# Designing a minibinder against DNA polymerase epsilon subunit D

The site on DNA polymerase epsilon subunit D (isoform X1, from rosids) posed a problem of mixed chemistry. Its helices displayed aromatic and aliphatic side chains beside charged ones, so a binder had to cover oily surface without stranding a charge. The structures and binding effects described here were computed, and none of the binders was made or assayed.

Target sequence: MEKKIVAGIEELPKTIVRRVVKEKLSQCSRDQDISVNKDSLLAFCESARIFIHYLSATFLSRANDICKESKRQTIKAEDVLKALEDMEFPELVRPLKASLNGE

Starting binder, 93 residues: GNFLLSLFSSKDSGKSPKPFKKFIKFFFSSLKGGKNKKEAKIFLEFADIFLEIFLEYVKSKKDDEETKIKVKLYEVIKEKIEKKLKELEEEES

Folding the sequences together gives this model.
């Protein structure tokens, strides 16, 4: 995949990926100093990028369809909230509304 | 692990719907307390890691309105993941 084809999604910095992975594995392990070999780190980087791509595409696709139905070019918060309801995941709607409004 | 790699490895043949749909289904099932609690816990731990990486990255980049909405959504999702992980840990005790 070239960058042009996935223009909303860039490669994740390996330094951030390494730091977060090591911190989380240390929290789950009996050992404080867990080492992640290079092959595992590369797999984490790729998996993280793919995971975020799929998650974003899930909500962007649904919310974008709602946005286009409303004749708009830019997704609004209401599009995402309606997408969550359409996906039958209403337990996220109230917390997201609160976060968006600062209420 | 190998389960996460197989779930994320794009073996699709130009069609995204099946692996994508399976991912969404398993992700939401894990949040709602499906079967295979051990696999759900492992998956949610990785999802928590991936979301933390993403949030750190995105917050360091563009700050447009669409990105802010995504960040807030993913922060809410991450909170649900952390709550569910805590519940799963307590059930193991």
């Amino acid at each position: 995949m070239e960058k042009k084809i996935v223009a909303g999604i860039e490669e994740l910095p390996k330094t951030i990926v390494r730091r977060v992975v090591k911190e989380k594995l240390s929290q789950c392990s009996r050992d404080q100093d867990i080492s992640v070999n290079k092959d595992s780190l590369l797999a984490f980087c790729e998996s993280a990028r793919i995971f975020i791509h799929y998650l974003s595409a899930t909500f962007l696709s649904r919310a974008n369809d709602i946005c286009k139905e409303s004749k708009r070019q830019t997704i609004k918060a209401e599009d995402v909230l309606k997408a969550l309801e359409d996906m039958e995941f209403p337990e996220l709607v109230r917390p997201l509304k609160a976060s968006l409004n600062g209420e | 692990g190998n389960f996460l790699l197989s779930l994320f490895s794009s073996k699709d043949s130009g069609k995204s719907p099946k692996p994508f749909k399976k991912f969404i289904k398993f992700f939401f099932s894990s949040l709602k307390g499906g079967k295979n609690k051990k696999e759900a816990k492992i998956f949610l731990e990785f999802a928590d890691i991936f979301l933390e990486i993403f949030l750190e990255y995105v917050k360091s980049k563009k700050d447009d309105e669409e990105t802010k909405i995504k960040v807030k959504l993913y922060e809410v999702i991450k909170e649900k993941i952390e709550k569910k992980l805590k519940e799963l840990e307590e059930e193991e005790s």

Every edit was made in the binder, and each step was compared with the running best, initially the starting design.

Step 1. Before F46→M/E52→I/L73→D, F46 touched target F44, E52 formed a salt bridge with target K24, and L73 lay among target F59, V80, L84 and L96. The predicted effect on binding was negative, and the edits were dropped. No reliable bound structure emerged. Burying aspartate among hydrocarbons was probably costly, although the removed salt bridge may also have mattered.

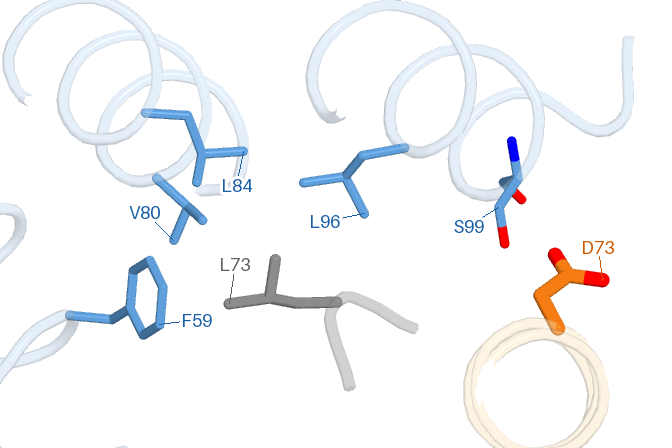
Binder L73→D, overlaid on the earlier pose, with target F59, V80, L84 and L96 (old side chain gray, new orange, target blue). Dashes in these pictures mark polar contacts in a single prediction; the text counts only contacts that most of the models share.

Step 2. In F27→Y/V76→I/K80→E, the old residues rested on target L55, P95/L96 and L92, respectively. The combination impaired predicted binding and was discarded. Its placement on the target was uncertain. A hydroxyl, extra bulk or reversed charge could each have disturbed these nonpolar contacts.

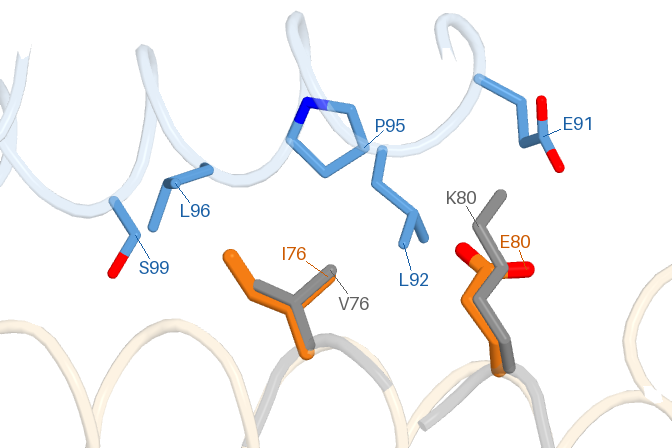
V76→I/K80→E with target E91, L92, P95 and L96.

Step 3. E56→D/Y74→R altered a glutamate that touched target I16 and paired with R19, and a tyrosine that met target L55 and hydrogen-bonded to S56. Under these edits, predicted affinity went down sharply, so neither was kept. The model gave no dependable pose. Aspartate may have been too short for the salt bridge, and arginine too polar for the leucine surface.

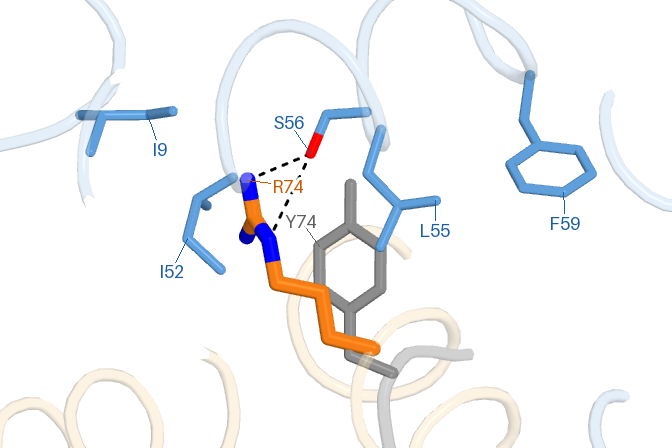
Y74→R with target I52, L55, S56 and F59.

Step 4. L5→V/F8→M changed two residues of binder helix 1 that touched target A43 and I50, respectively. Predicted affinity turned out essentially unchanged, and the running best stood. V5 had no lasting contact, M8 reached target I50 and F51, and binder K32 lost target E88 and F89. Helix 1 seemed tolerant of other hydrophobic residues.

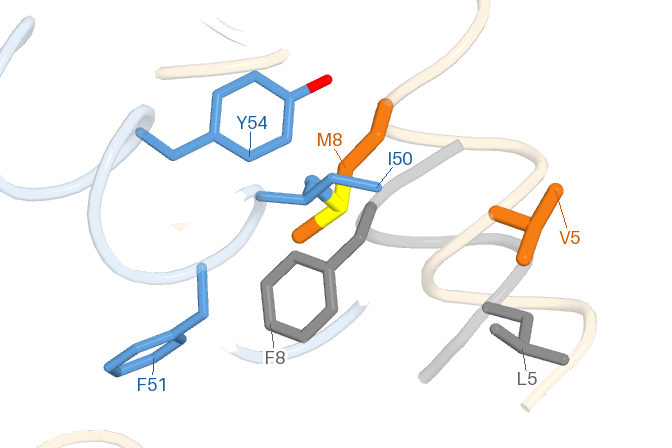
L5→V/F8→M with target I50, F51 and Y54, the old binder overlaid on the new pose.

Step 5. S10→I/K78→W replaced a loop serine with no regular partner and a lysine close to the like charge of target K24. Predicted binding stayed put, and the edits were set aside. Neither new residue engaged the target consistently, so removing the possible repulsion apparently bought little.

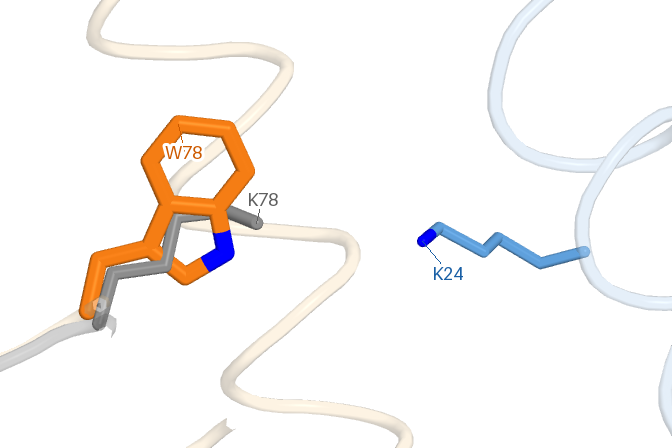
K78→W with target K24.

Step 6. Before L5→V/K61→E/L73→Y, L5 touched target A43, K61 grazed target E10, and L73 filled its hydrophobic pocket. The variant's predicted grip was looser, and it was abandoned. No convincing complex was obtained. Since L5→V had been tolerated in step 4, likelier causes were tyrosine crowding the pocket or E61 repelling target E10.

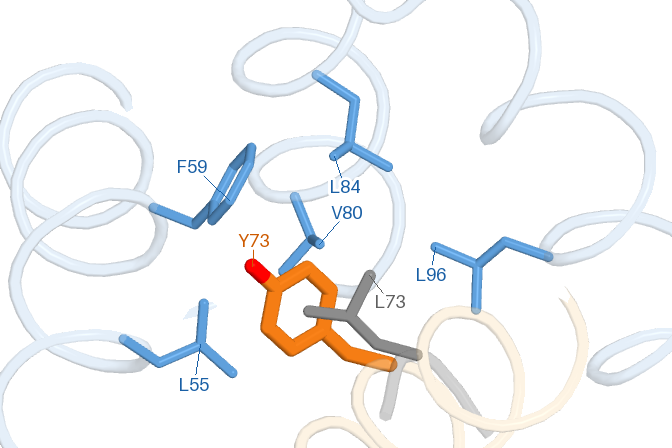
L73→Y with target L55, F59, V80, L84 and L96.

Step 7. F50→V/I53→D/K70→L involved a ring set against target F44, S47, A48 and F51, an isoleucine on target V17 and V20, and a lysine on target L60. The modelled effect on binding was negative, leaving the running best in place. The pose was unresolved. Shrinking the ring and placing a charge against valines were both plausible liabilities.

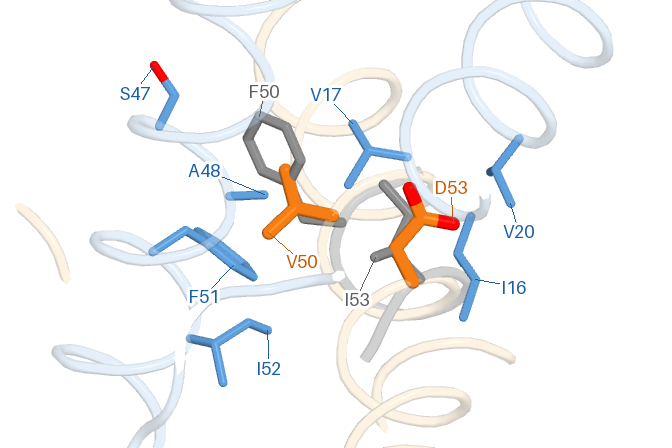
F50→V/I53→D, overlaid on the earlier pose, with target V17, V20, S47, A48 and F51.

Step 8. I24→V/D63→L shortened a side chain resting on target T58 and neutralized a loop residue with no steady partner. The pair improved predicted binding and became the running best. V24 only brushed target T58, L63 found no partner, and binder I49 gained target F44 while other contacts lapsed. These changes did not explain the gain or assign it to either edit.

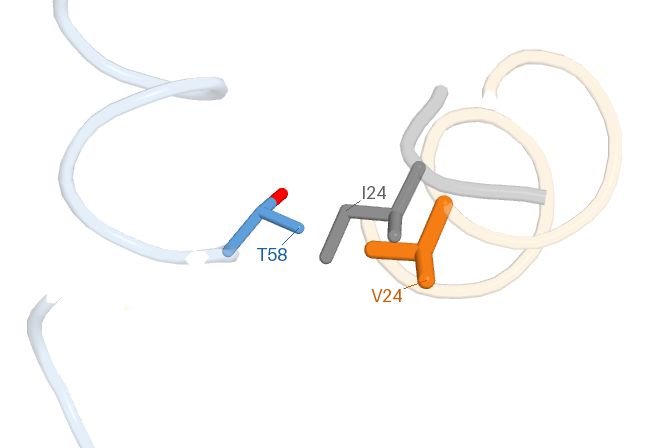
I24→V with target T58.

Step 9. F28→L removed a ring that now spanned target T58, F59, M87 and F89. Under this edit, predicted affinity held steady, and phenylalanine was retained. Leucine kept only target F59 and F89, but the binder shifted, bringing its L4, F8 and P17 onto target F44, A43 and Y54. Those contacts may have offset the loss.

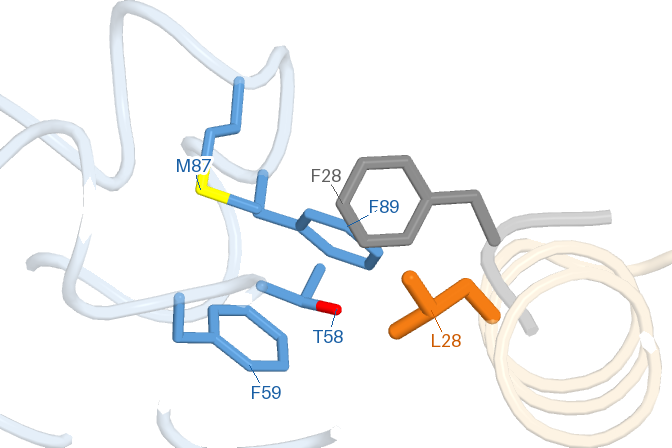
F28→L with target T58, F59, M87 and F89.

Step 10. E66→I replaced a glutamate lying against target T74 and I75. Computed affinity turned out about the same, so the edit was not adopted. Isoleucine touched target L60 and I75, suggesting that either a charged or a nonpolar side chain could serve here.

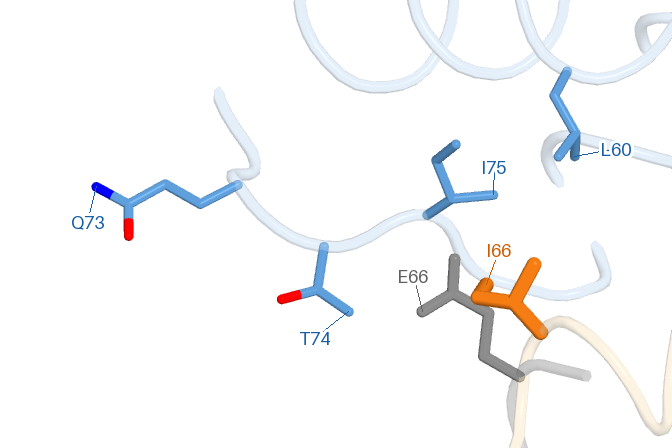
E66→I with target L60, T74 and I75.

Step 11. F20→Y added a hydroxyl to a loop residue resting on target Y54. Predicted binding stayed where it was, as did the running best. Tyrosine moved onto target A57 and T58 and hydrogen-bonded to the A57 backbone. That bond may merely have repaid the cost of displacing water.

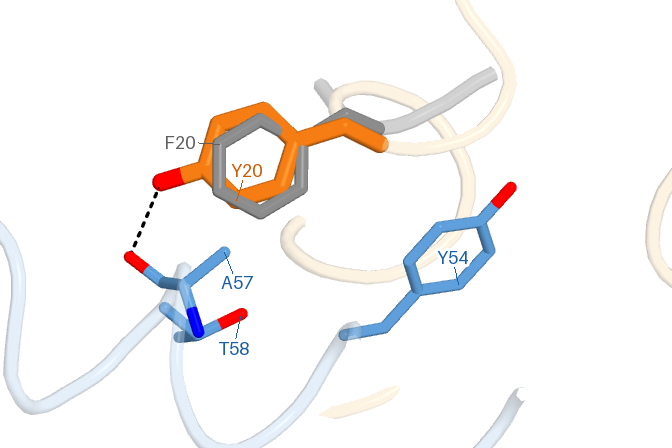
F20→Y with target Y54, A57 and T58.

Step 12. F20→Q exchanged the same ring on target Y54 for an amide. The variant's predicted grip was tighter, making it the running best. Glutamine still touched target Y54, while binder P17 and P19 gained target H53 and A57, although L73 and Y74 gave up some contact. A slimmer, more flexible side chain may have let the loop settle better than either ring did.

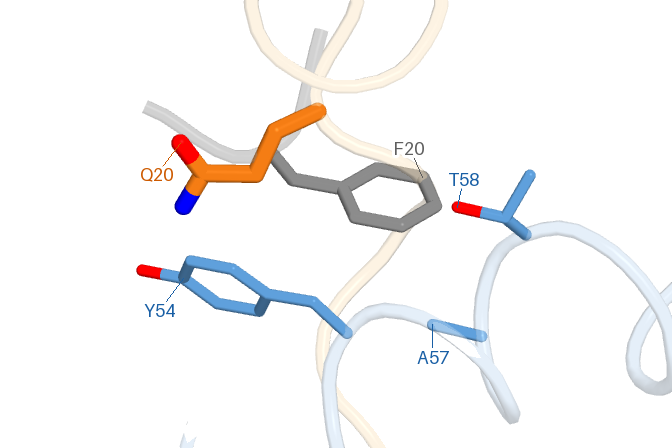
F20→Q with target Y54, A57 and T58.

Step 13. Before F23→Y/F28→L/K72→G, F23 lay on target F51 and Y54, F28 on the patch around target F89, and K72 against target S99 and L100. The predicted effect was strongly negative, and the variant was rejected. The binder moved, Y23 merely grazed target S47, and L28, G72 and the loop around Q20 disengaged. F28→L alone had been neutral, which pointed to the new hydroxyl, the helix-weakening glycine or the combination.

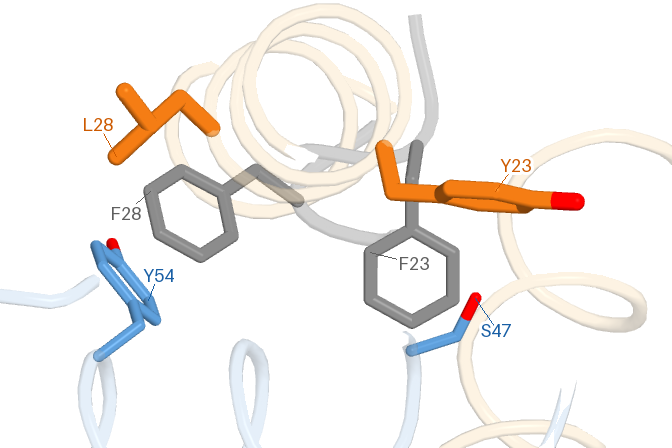
F23→Y/F28→L with target S47 and Y54, the old binder overlaid on the new pose.

Step 14. In F27→Y/E52→K/L73→M, F27 had touched target L55 and F59, E52 had bridged to target K24 near E23, and L73 had met target V80, L84 and L96. The edits severely impaired predicted binding and were discarded. Y27 kept its partners and M73 remained among hydrophobic residues, but K52 retained only target V20. The lost salt bridge was one suspect, though F27→Y had also featured in the step 2 decline.

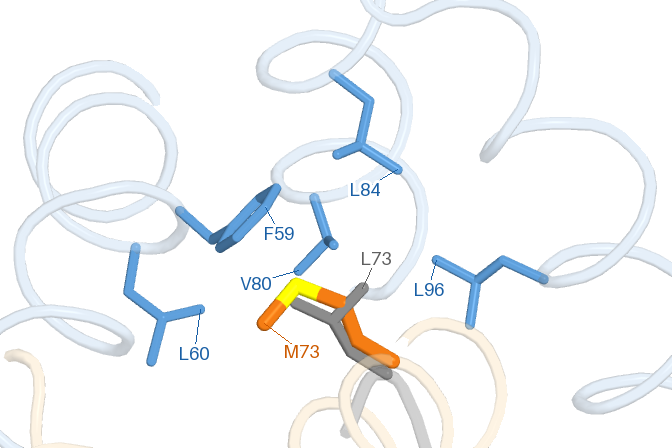
L73→M with target F59, L60, V80, L84 and L96.

Step 15. F50→Y/K62→E/Y74→F changed the ring beside target F44 and F51, a loop lysine without steady contacts, and the tyrosine that touched target L55 and hydrogen-bonded to the S56 backbone. Under these edits, predicted affinity went up, and all three entered the running best. Both rings kept their neighbors, F74 without the hydrogen bond, and E62 stayed free. Binder S16 gained a hydrogen bond to target N64, and binder F23 and F27 reached target L55 and F51, respectively. Closer aromatic packing may have helped, but no edit could be credited individually.

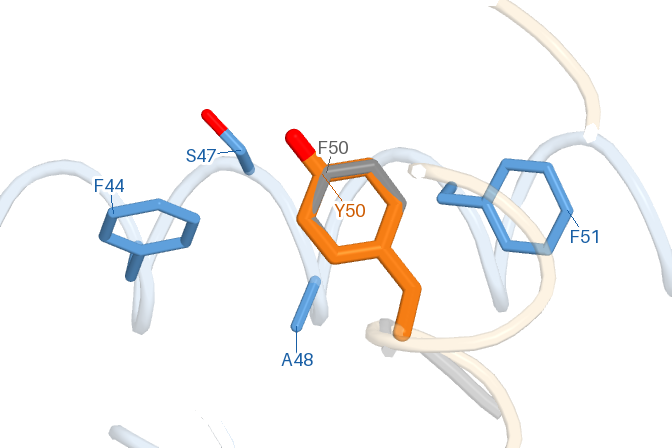
F50→Y with target F44, S47, A48 and F51.

Step 16. F23→L replaced a ring spanning target F51, Y54 and L55. Predicted affinity turned out far lower, and phenylalanine stayed. Leucine touched only target Y54, and binder S16, P19 and F27 lost target N64, S61 and F51, respectively. The broad nonpolar ring had probably anchored both helix 2 and the preceding loop.

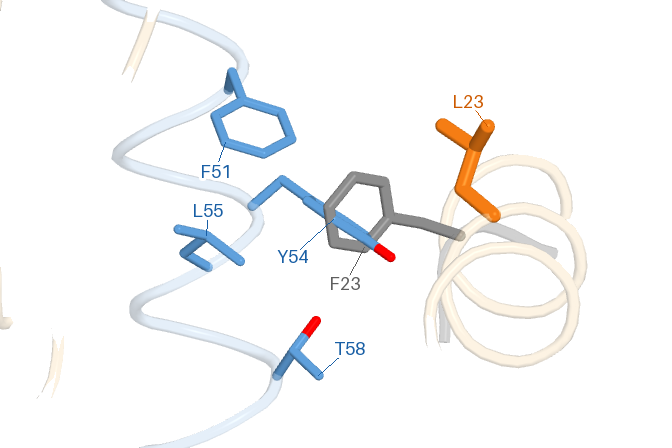
F23→L with target F51, Y54, L55 and T58.

The best design overall came from step 15 and carried F20→Q/I24→V/F50→Y/K62→E/D63→L/Y74→F. It was predicted to bind far better than the start, with a confidently modelled interface.

Final binder: GNFLLSLFSSKDSGKSPKPQKKFVKFFFSSLKGGKNKKEAKIFLEFADIYLEIFLEYVKSKELDEETKIKVKLFEVIKEKIEKKLKELEEEES

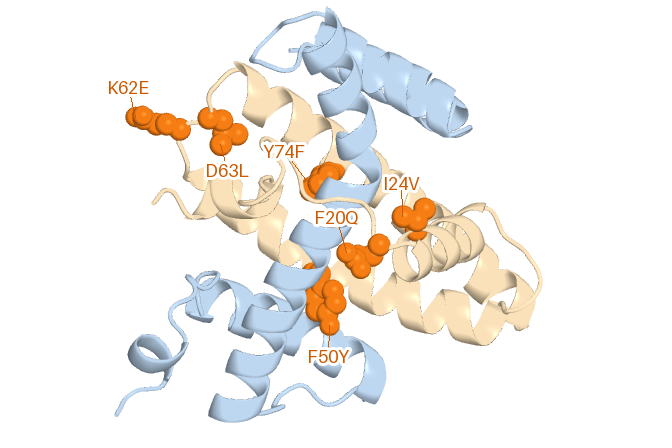
The final complex, with the target pale blue, the binder pale orange and the changed side chains as orange spheres.

The predictions favored a binder with an aromatic core covering target F44, F51, Y54, L55 and F59. The clearest requirement was phenylalanine at binder position 23. The best design also had phenylalanine at 27, tyrosine at 50 and phenylalanine at 74. Around this core, binder L73 filled the pocket of target V80, L84 and L96, I53 covered target V17 and V20, and E52 and E56 paired with target K24 and R19. Evidence for these other positions came from combined edits and was less certain.

The edges allowed more freedom. Binder position 20 was predicted to do better with glutamine than with either ring, while 28 tolerated leucine on its own and 66 accepted isoleucine. The predictions argued against shrinking the central rings, putting charges on the hydrophobic patches or disrupting the salt bridges, and suggested that an added contact need not improve binding.